Designing an antibody Fv against a sigma-70 family RNA polymerase sigma factor from Halobacteria

Target, possibly one domain of the full protein: MVASYDPEKHQFEDVDLAWDDQDFLERVTELIAGELSLHEAIDWVVVEEAERYTVAQWADVRDVTEDAVRSNIHAAREKLLIESE

Starting antibody, heavy-chain then light-chain: VH: EVQLVESGPALVKPTQTLTLTCSFSGFSLSSRDVGVSWIRQPPGKALEWLALIRSRGSSDYITYSSSLKTRLTISKDTSKSQVVLTMTNMDPVDTATYYCARGRVNRYGVVTFFDLWGRGTLVTVSS VL: QPVLTQPPSASGTPGQRVTISCSGSSSFIEYNLISWYQQVPGTAPKLLIYGNSKRPSGVPDRFSGSKSATSASLAISGLQSEDEADYYCAAISLSPSIFFVFGGGTKLTVL

In silico complex, binder last:
């Protein structure tokens, strides 16, 4: 089952059981602890790791531009492989 | 001593399900700093990554090779220091040496390299 | 799926310096953390290099790694007969999920 986005409600209608609310919370928390910004972490997980929403859909949910979402995803991708030390 | 040892059947018939166990010592999968992967190598061919499991808070973080995802299940038992891989619908092309390996996790929860490997176990898929 | 390309073979004589390349697209290689593994025939792989250029404890300093925007290199200086093995590079794909990609391997022969 794949989560779908309802633009009139600005929310997800169904959530695939592979990613429940606990999964999202734990992964976003892990990324923030690794020093991603909140929006870098959320935008990355929602679009790239959970793969449930397009950039356009998520930008609509957040009431921001698609470029703002793309910028956060790009920043996250570059940071995820930087070694801490 | 830190080590991993693979166990499972040496011979599997086509269509059967393969179950492999990785038994390890000297580290714990309750640590967020490590994970365990399965990697296979057909005779005379290159290494192929299959799956990874690590701890993430109260749950597990699991990833699979995209091409084999529908055939693979990985799980862990932290109290027994074991990781189990199940691979369904085996075919002669799946004949390979199967390794388990310890991976090191960076601050973003990404495994970036494998610092310790088991000896491997050969699985032959034949009628 | 991203691909890492290695030459299928390489050779050198004892004492020489040998370089093994690992190439891919710049969008994949440039920001990646490349690791290298040695596999002596009949044995399990062993980590040689991680984080592009770092050596784990116990790996001789004649093994070194480097990376550019489109390729990574493993260099072996002072080549010895026990260096005869297969060598694999590896990298991380971050999307759609996090997984590993291995190069095709390079068989190094010591003449």
């Amino acid at each position: 089952m794949v989560a779908s986005y309802d633009p009139e409600k600005h929310q997800f209608e169904d959530v695939d059981l592979a990613w429940d609310d606990q999964d999202f919370l734990e992964r976003v928390t892990e990324l923030i602890a690794g020093e991603l910004s909140l929006h870098e972490a959320i935008d990355w997980v929602v679009v790239e790791e959970a793969e449930r929403y397009t950039v356009a859909q998520w930008a609509d949910v957040r009431d921001v531009t698609e470029d703002a979402v793309r910028s956060n995803i790009h920043a996250a991708r570059e940071k995820l492989l930087i070694e801490s030390e | 001593e830190v080590q991993l040892v693979e166990s499972g059947p040496a011979l599997v018939k086509p269509t059967q399900t393969l179950t492999l166990t990785c038994s390890f010592s000297g580290f714990s999968l309750s640590s967020r700093d490590v994970g365990v992967s399965w990697i296979r190598q057909p005779p005379g061919k290159a290494l192929e990554w299959l799956a990874l499991i690590r701890s993430r808070g109260s749950s597990d973080y699991i990833t699979y090779s995209s091409s084999l995802k529908t055939r693979l299940t990985i799980s862990k038992d932290t109290s027994k220091s074991q990781v189990v891989l199940t691979m369904t619908n085996m075919d002669p092309v799946d004949t390979a040496t199967y390794y388990c390996a310890r991976g090191r996790v960076n601050r973003y929860g990404v495994v970036t390299f494998f610092d310790l490997w088991g000896r491997g176990t050969l699985v032959t898929v034949s009628s | 799926q991203p691909v890492l390309t290695q030459p299928p073979s390489a050779s050198g004589t004892p004492g020489q310096r040998v370089t093994i390349s690992c190439s891919g697209s710049s969008s994949f290689i440039e920001y990646n953390l490349i690791s290298w593994y040695q596999q002596v025939p009949g044995t399990a792989p062993k980590l040689l290099i991680y984080g592009n250029s770092k050596r784990p404890s116990g790996v001789p300093d004649r093994f070194s790694g480097s990376k550019s925007a489109t390729s990574a290199s493993l260099a072996i200086s002072g080549l010895q007969s026990e260096d005869e093995a297969d060598y694999y590079c590896a990298a991380i794909s971050l999307s759609p999920s996090i997984f590993f990609v291995f190069g095709g391997g390079t068989k190094l022969t010591v003449l």

Residue numbers simply count along each chain as shown, so they won't match the usual antibody schemes. Everything here about structure or binding is computed from structural models; none of it is measured.

The site on the target is mostly helical and rich in acid. One stretch runs from Q22 through D23, E26, R27, E30 and L31 to G34, E35 and L36. A second holds W44, E48, E49 and E51, and a third runs from R77 to S84. So there are plenty of carboxylates, a nonpolar strip (L31, L36, W44, L80, L81), and a few basic residues (R27, R77, K79) that could repel a positive binder.

In the starting model, heavy-chain R54 and R56 in CDR-H2 pair with target acids, and heavy-chain Y108 in CDR-H3 lies over L31, L36 and L80. Light-chain L33, I92 and L94 cover L81, while light-chain K54 pairs with E83. Each round below is compared with the template, meaning the best design so far.

Round 1. The swaps are heavy-chain G57L + S58L, side by side in CDR-H2. G57 only just reaches target E26, while S58 hydrogen-bonds to E26 through both its backbone and its side chain. Adding G57L + S58L to the binder should make binding tighter. L57 now makes a backbone hydrogen bond to E26, and L58 keeps its own while packing against that residue. Heavy-chain R32 loses its salt bridge with E30, and R56 loses the one with E26. The extra nonpolar surface of leucine may outweigh those losses, but the two swaps can't be separated. Both go into the template.

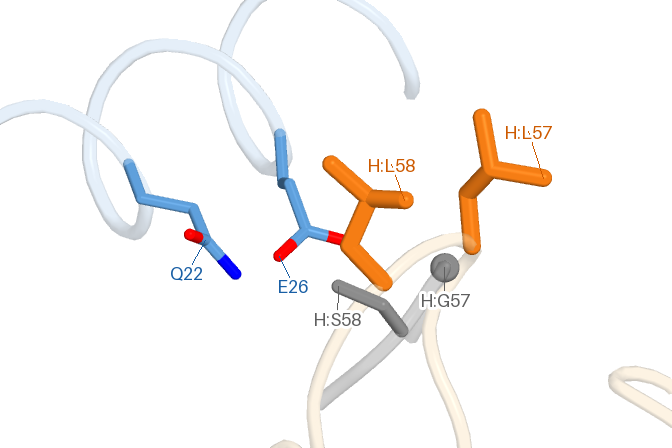
Heavy-chain G57L and S58L beside target Q22 and E26, with old side chains in gray, new ones in orange and target residues in blue. The close-ups each come from a single predicted structure, whose polar contacts are dashed; the discussion ignores those that don't recur across predictions.

Round 2. Heavy-chain V110T (CDR-H3) comes with light-chain I98R (CDR-L3). V110 packs against target L80; I98 sits at the edge of R27 and E49. The predicted effect of V110T + I98R on binding is detrimental. T110 does hydrogen-bond to the backbone of L80, and R98 forms a salt bridge with E49, but R98 also lies near R27. That like charge may offset the new pairing. Light-chain I92 also loses its packing on L81. The template is unchanged.

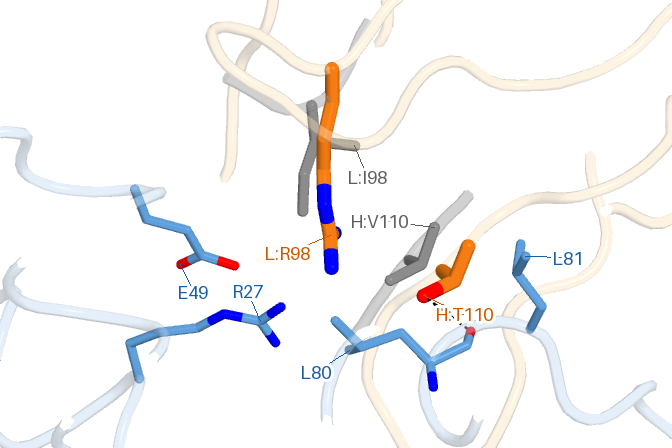
Heavy-chain V110T and light-chain I98R, with target R27, E49, L80 and L81.

Round 3. Three swaps: heavy-chain R54N, heavy-chain Y108A and light-chain Y31F. R54 has a salt bridge with target E30, though R27 is close by. Y108 packs on L31, G34, L36, K79 and L80 and hydrogen-bonds to the G34 backbone, while its own backbone bonds to R27. Light-chain Y31, in CDR-L1, packs on E78. Within the binder, this trio is predicted to decrease affinity for the target by a large margin. The model no longer places the complex reliably, so new contacts can't be read. Losing both a charge and a large aromatic ring is a plausible cause, though the round doesn't divide the blame. The template stands.

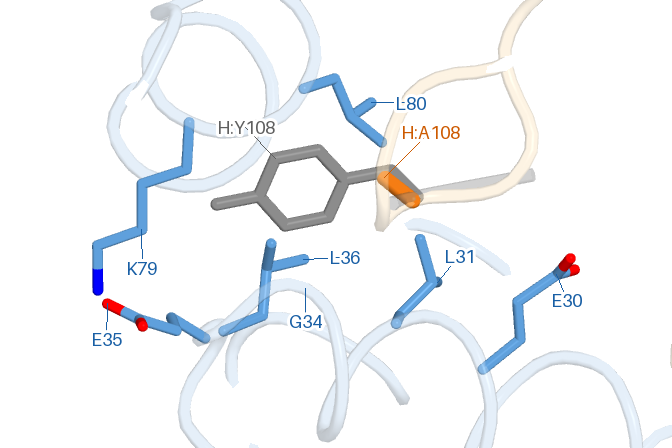
Heavy-chain Y108A, with target E30, L31, G34, E35, L36, K79 and L80.

Round 4. Now heavy-chain L58H + Y61N with light-chain Y31L. L58 packs on target E26 and holds it with a backbone hydrogen bond, Y61 packs on W19, and light-chain Y31 packs on E78. Adding the three should make binding weaker, by prediction. H58 gains packing and a hydrogen bond at Q22 and keeps its backbone bond to E26. L31 moves to R77, but N61 holds nothing steadily. Heavy-chain S59 loses its hydrogen bonds to E26, and light-chain I92 loses L81. The new polar contact at Q22 probably doesn't repay all that. None of these swaps is kept.

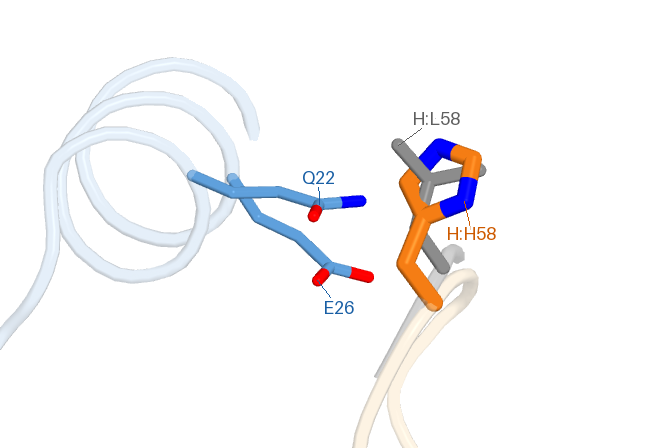
Heavy-chain L58H, with target Q22 and E26.

Round 5. Heavy-chain F113Y (CDR-H3) is paired with light-chain Y31R. F113 has no steady target contact, and Y31 packs on E78. The predicted effect of F113Y + Y31R on binding is neutral. Y113 only comes near E83, and R31 only comes near L81. With so little contact on either side of the change, a flat result is unsurprising. The template stays as it was, without these swaps.

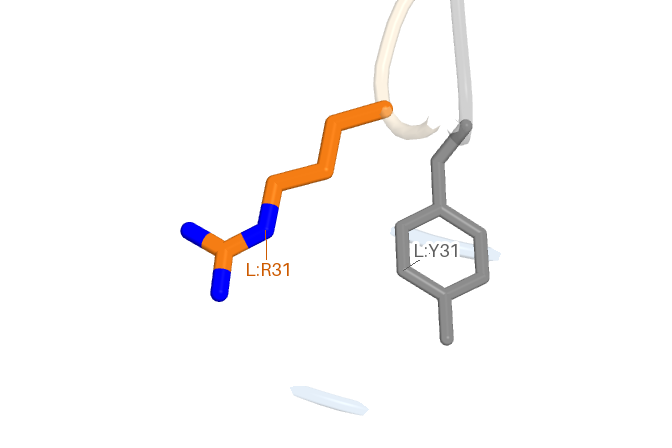
Light-chain Y31R, with the old binder laid onto the new pose and no target residue close enough to be drawn.

Round 6. Light-chain Y31R is tried again, this time with light-chain S95K in CDR-L3. Y31 still packs on E78; S95 packs on and hydrogen-bonds to E48. Within the binder, Y31R + S95K is predicted to decrease affinity for the target. K95 does gain a salt bridge with E48, but R31 now sits near the like-charged R77, light-chain L94 loses R77 and P96 loses E51. Since Y31R was part of a neutral pair in round 5, K95 is the likelier problem, though the contacts don't prove it. Neither swap is kept.

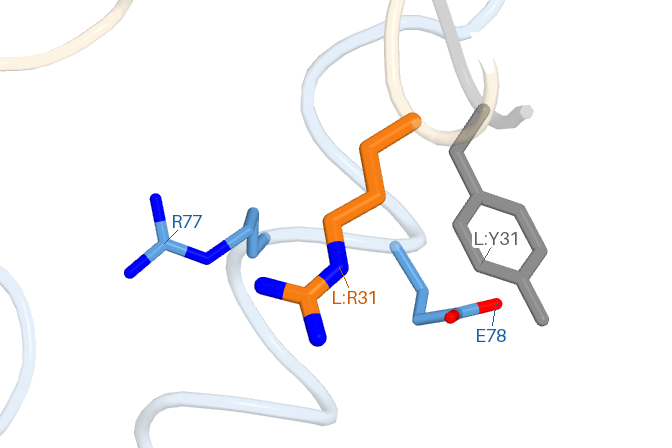
Light-chain Y31R, with target R77 and E78.

Round 7. Heavy-chain F113Y and light-chain Y31R return, joined by light-chain I92H + I98W in CDR-L3. I92 packs on L81, and I98 sits at the edge of R27 and E49. Adding all four should make binding tighter, by prediction. The antibody shifts on the target. R31 packs on R77 despite the like charge, while H92 and W98 hold nothing steadily. Heavy-chain R56 regains E26, but N106 and Y108 lose hydrogen bonds to the backbones of L80 and G34. Because the first two swaps alone look neutral in round 5, the gain probably depends on H92, W98 or both. The contacts don't show how. All four join the template.

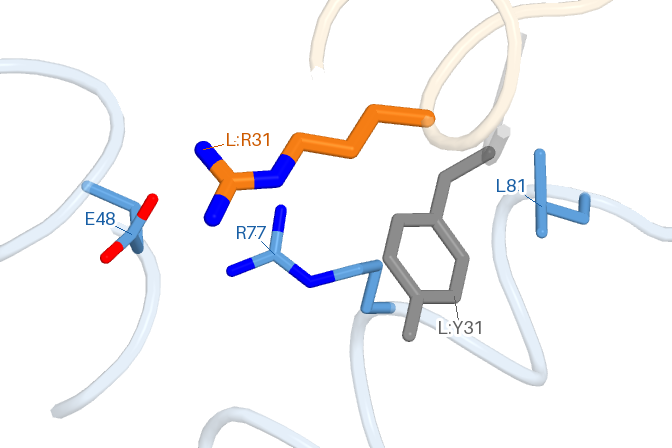
Light-chain Y31R, with the old binder laid onto the new pose and target E48, R77 and L81 drawn.

Round 8. Heavy-chain R54H is combined with light-chain L94Y. R54 keeps its salt bridge with E30, and L94 packs on E49 in this pose. The predicted effect of R54H + L94Y on binding is strongly detrimental. Y94 actually touches more, packing on W44, E49 and L80, but H54 merely approaches E30. Heavy-chain R56 also loses its salt bridge with D23. Histidine carries a full positive charge much less reliably than arginine, which may be the cost here. The template holds.

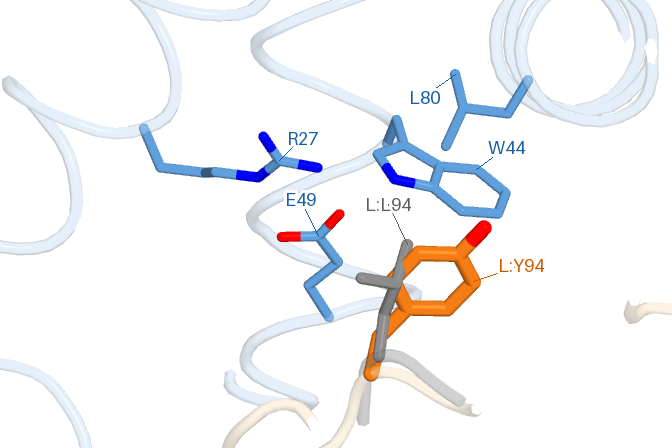
Light-chain L94Y, with target R27, W44, E49 and L80.

Round 9. Heavy-chain R54Y goes in with light-chain R31I. R54 pairs with E30, and R31 packs on R77. Within the binder, R54Y + R31I is predicted to decrease affinity for the target by a wide margin. I31 still packs on R77, and heavy-chain N106 and Y108 even recover their hydrogen bonds to the L80 and G34 backbones. Y54, however, only comes near E30. An uncharged ring can't replace the salt bridge, which is the likeliest reason. Neither swap is adopted.

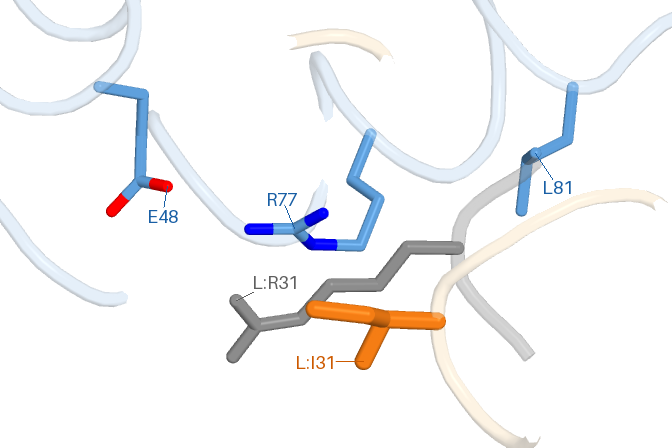
Light-chain R31I, with target E48, R77 and L81.

Round 10. Four swaps: heavy-chain S59T + G109L and light-chain G51I + S95I. S59 hydrogen-bonds to Q22 and E26, G109 lies near R27 and E30, G51 lies near E83, and S95 packs on E49. Adding them together should make binding much weaker, by prediction. The model gives no dependable placement, so there are no new contacts to interpret. All four side chains get bulkier, and crowding is a fair guess, but no single swap can be blamed. The template is untouched.

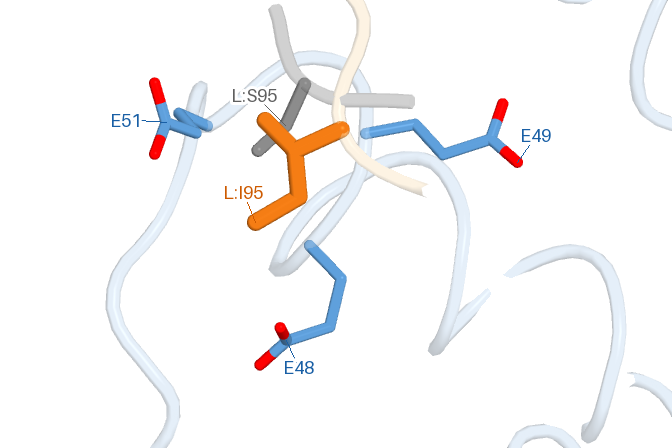
Light-chain S95I, with target E48, E49 and E51.

Round 11. Heavy-chain R107K (CDR-H3) comes with light-chain L94S. R107 packs on G34 and S84 and has a salt bridge with E35; L94 packs on E49. The predicted effect of R107K + L94S on binding is detrimental. K107 keeps G34 and the E35 salt bridge but loses S84. S94 still packs on E49, while its neighbor S95 no longer does. Serine offers less nonpolar surface than leucine, which may contribute. Both swaps are dropped.

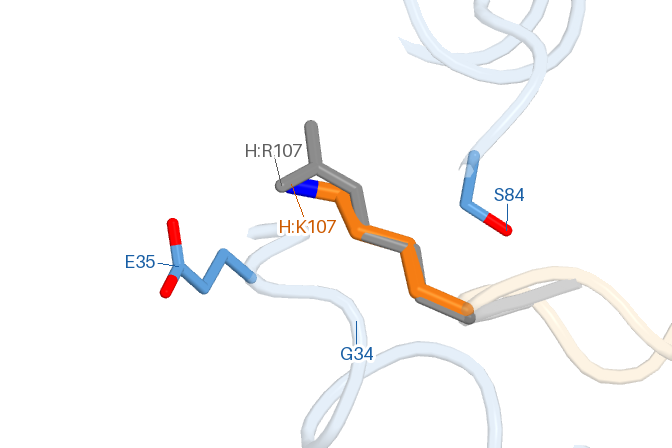
Heavy-chain R107K, with target G34, E35 and S84.

Round 12. Heavy-chain R104L + T112S are both in CDR-H3. R104 has no steady target contact, and T112 hydrogen-bonds to E83. Within the binder, R104L + T112S is predicted to increase affinity for the target. Neither new residue makes a steady contact itself. Instead, N106 and Y108 regain their hydrogen bonds to the L80 and G34 backbones, and V110 packs on L80 again. The benefit therefore looks indirect, perhaps through a better-placed loop, and can't be assigned to one swap. Both are carried forward.

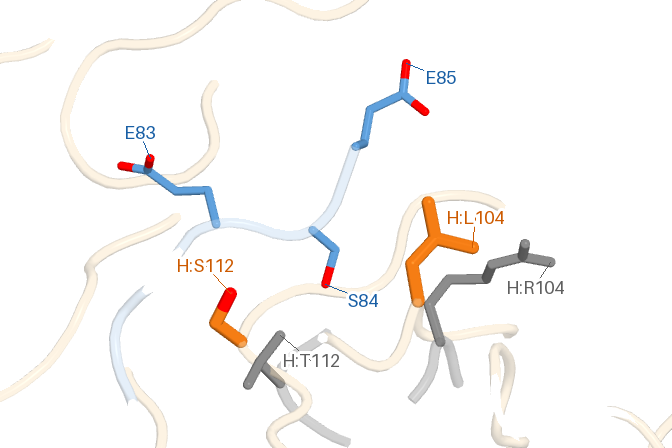
Heavy-chain R104L and T112S, with target E83, S84 and E85.

Round 13. Heavy-chain R107N joins light-chain R31H + Y50N. R107 now packs on G34 and hydrogen-bonds to its backbone, R31 packs on like-charged R77, and Y50, a framework residue, lies near E85. Adding the three should make binding tighter, by prediction. N107 only skirts E30, G34 and S84, and H31 still packs on R77. N50 hydrogen-bonds to E83, as does heavy-chain S112, while heavy-chain Y113 and light-chain L33 pack there too. The fuller set of contacts around E83 may explain the gain, though credit stays shared. All three enter the template.

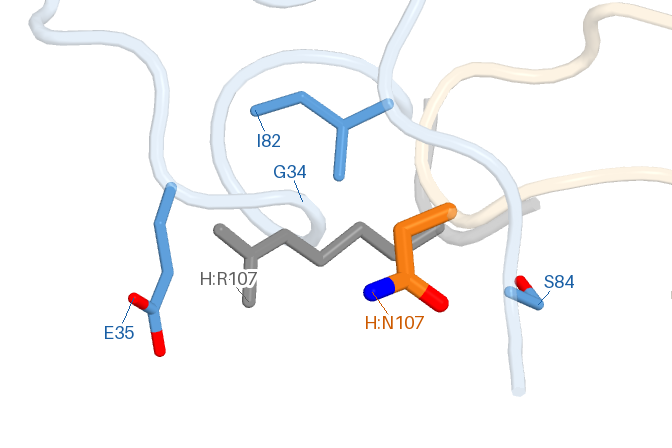
Heavy-chain R107N, with target G34, E35, I82 and S84.

Round 14. Heavy-chain R54Y is tested again, now with light-chain S95N. R54 pairs with E30; S95 packs on W44 and E48 and hydrogen-bonds to E48. The predicted effect of R54Y + S95N on binding is strongly detrimental. N95 keeps all of those contacts and adds E49, whereas Y54 has no steady contact. Heavy-chain L57 also loses its backbone bond to E26. Loss of the charge opposite E30 is again the likelier cause. The template remains.

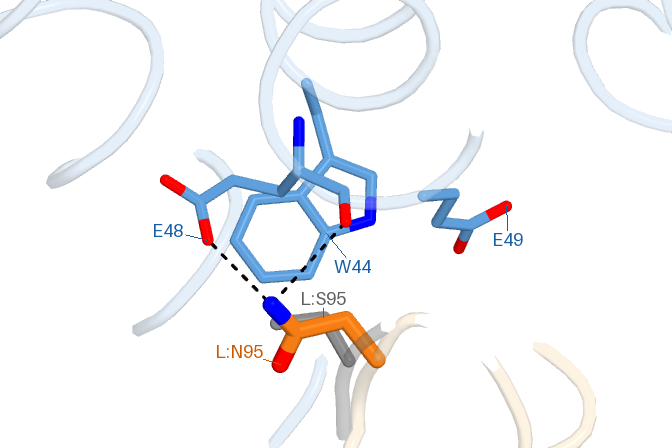
Light-chain S95N, with target W44, E48 and E49.

Round 15. Heavy-chain N106Q + Y108T + G109K are combined with light-chain G51D. N106 hydrogen-bonds to the backbones of L80 and I82, Y108 has its broad contact from L31 to L80, G109 lies near R27 and E30, and G51 makes a backbone hydrogen bond to E83. Within the binder, this set is predicted to decrease affinity for the target severely. Again the model can't place the complex with confidence. Threonine has no ring to cover the nonpolar patch, which is one plausible reason among four changes. Nothing is kept.

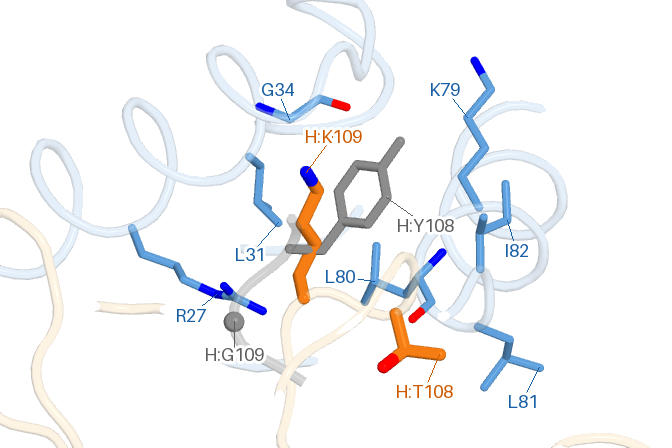
Heavy-chain Y108T and G109K, with the variant laid onto the earlier design's pose and target R27, L31, G34, K79, L80, L81 and I82 drawn.

Round 16. Heavy-chain N106T is paired with light-chain S97G. N106 holds the L80 and I82 backbones, and S97 has no steady contact. Adding N106T + S97G should make binding weaker, by prediction. T106 packs on E83 instead and gives up both backbone hydrogen bonds. Heavy-chain V110 and light-chain L94 lose packing on L80 and L81. Threonine's shorter side chain, without an amide, may be unable to do asparagine's job. The template from round 13 stands.

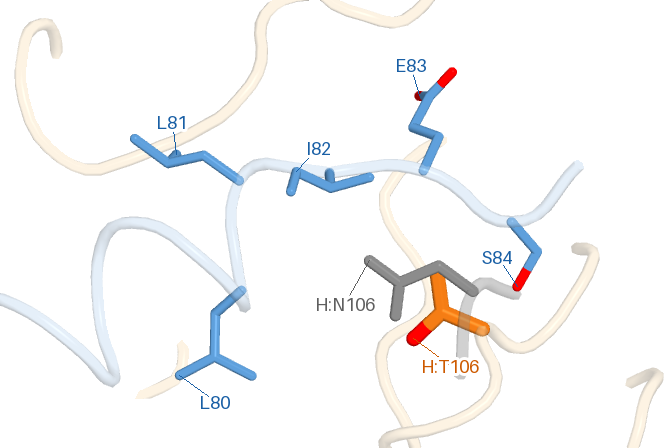
Heavy-chain N106T, with target L80, L81, I82, E83 and S84.

That makes the round 13 design the overall best, predicted to bind far more tightly than the starting antibody: VH: EVQLVESGPALVKPTQTLTLTCSFSGFSLSSRDVGVSWIRQPPGKALEWLALIRSRLLSDYITYSSSLKTRLTISKDTSKSQVVLTMTNMDPVDTATYYCARGLVNNYGVVSYFDLWGRGTLVTVSS VL: QPVLTQPPSASGTPGQRVTISCSGSSSFIEHNLISWYQQVPGTAPKLLINGNSKRPSGVPDRFSGSKSATSASLAISGLQSEDEADYYCAAHSLSPSWFFVFGGGTKLTVL

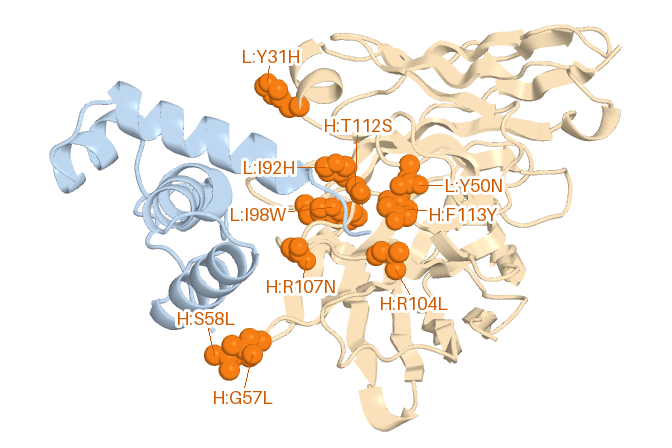
The whole final complex, with the target in pale blue, the binder in pale orange and the side chains that differ from the start as orange spheres.

So what does this target want? The predictions favor a positive charge at heavy-chain 54, facing E30. Asparagine, histidine and tyrosine there all come out far worse, always with other swaps alongside, so the case is strong but not isolated. Next to it, leucines at heavy-chain 57 and 58 with serine at 59 suit the E26 and Q22 edge, combining nonpolar packing with hydrogen bonds.

In CDR-H3, the predictions favor a large aromatic at heavy-chain 108 over L31, L36 and L80, and asparagine at 106 to hold the L80 and I82 backbones. Swaps at either position only appear in losing sets. Heavy-chain 107 is more tolerant: asparagine sits in the best design, so an arginine there isn't essential.

On the light-chain, a nonpolar residue at 94 fits W44, L80 and L81, and a small polar one at 95 fits E48. K54 and N50 give E83 a charged and a polar partner. Position 31 accepts several side chains, and histidine is the one in the best design.

What to avoid, as far as the predictions go, is giving up the charge opposite E30, trimming the Y108 ring, or adding bulk at several close-fitting positions at once. Extra positive charge isn't automatically useful either: despite all the acid, new salt bridges from light-chain R98 and K95 both arrive in weaker designs.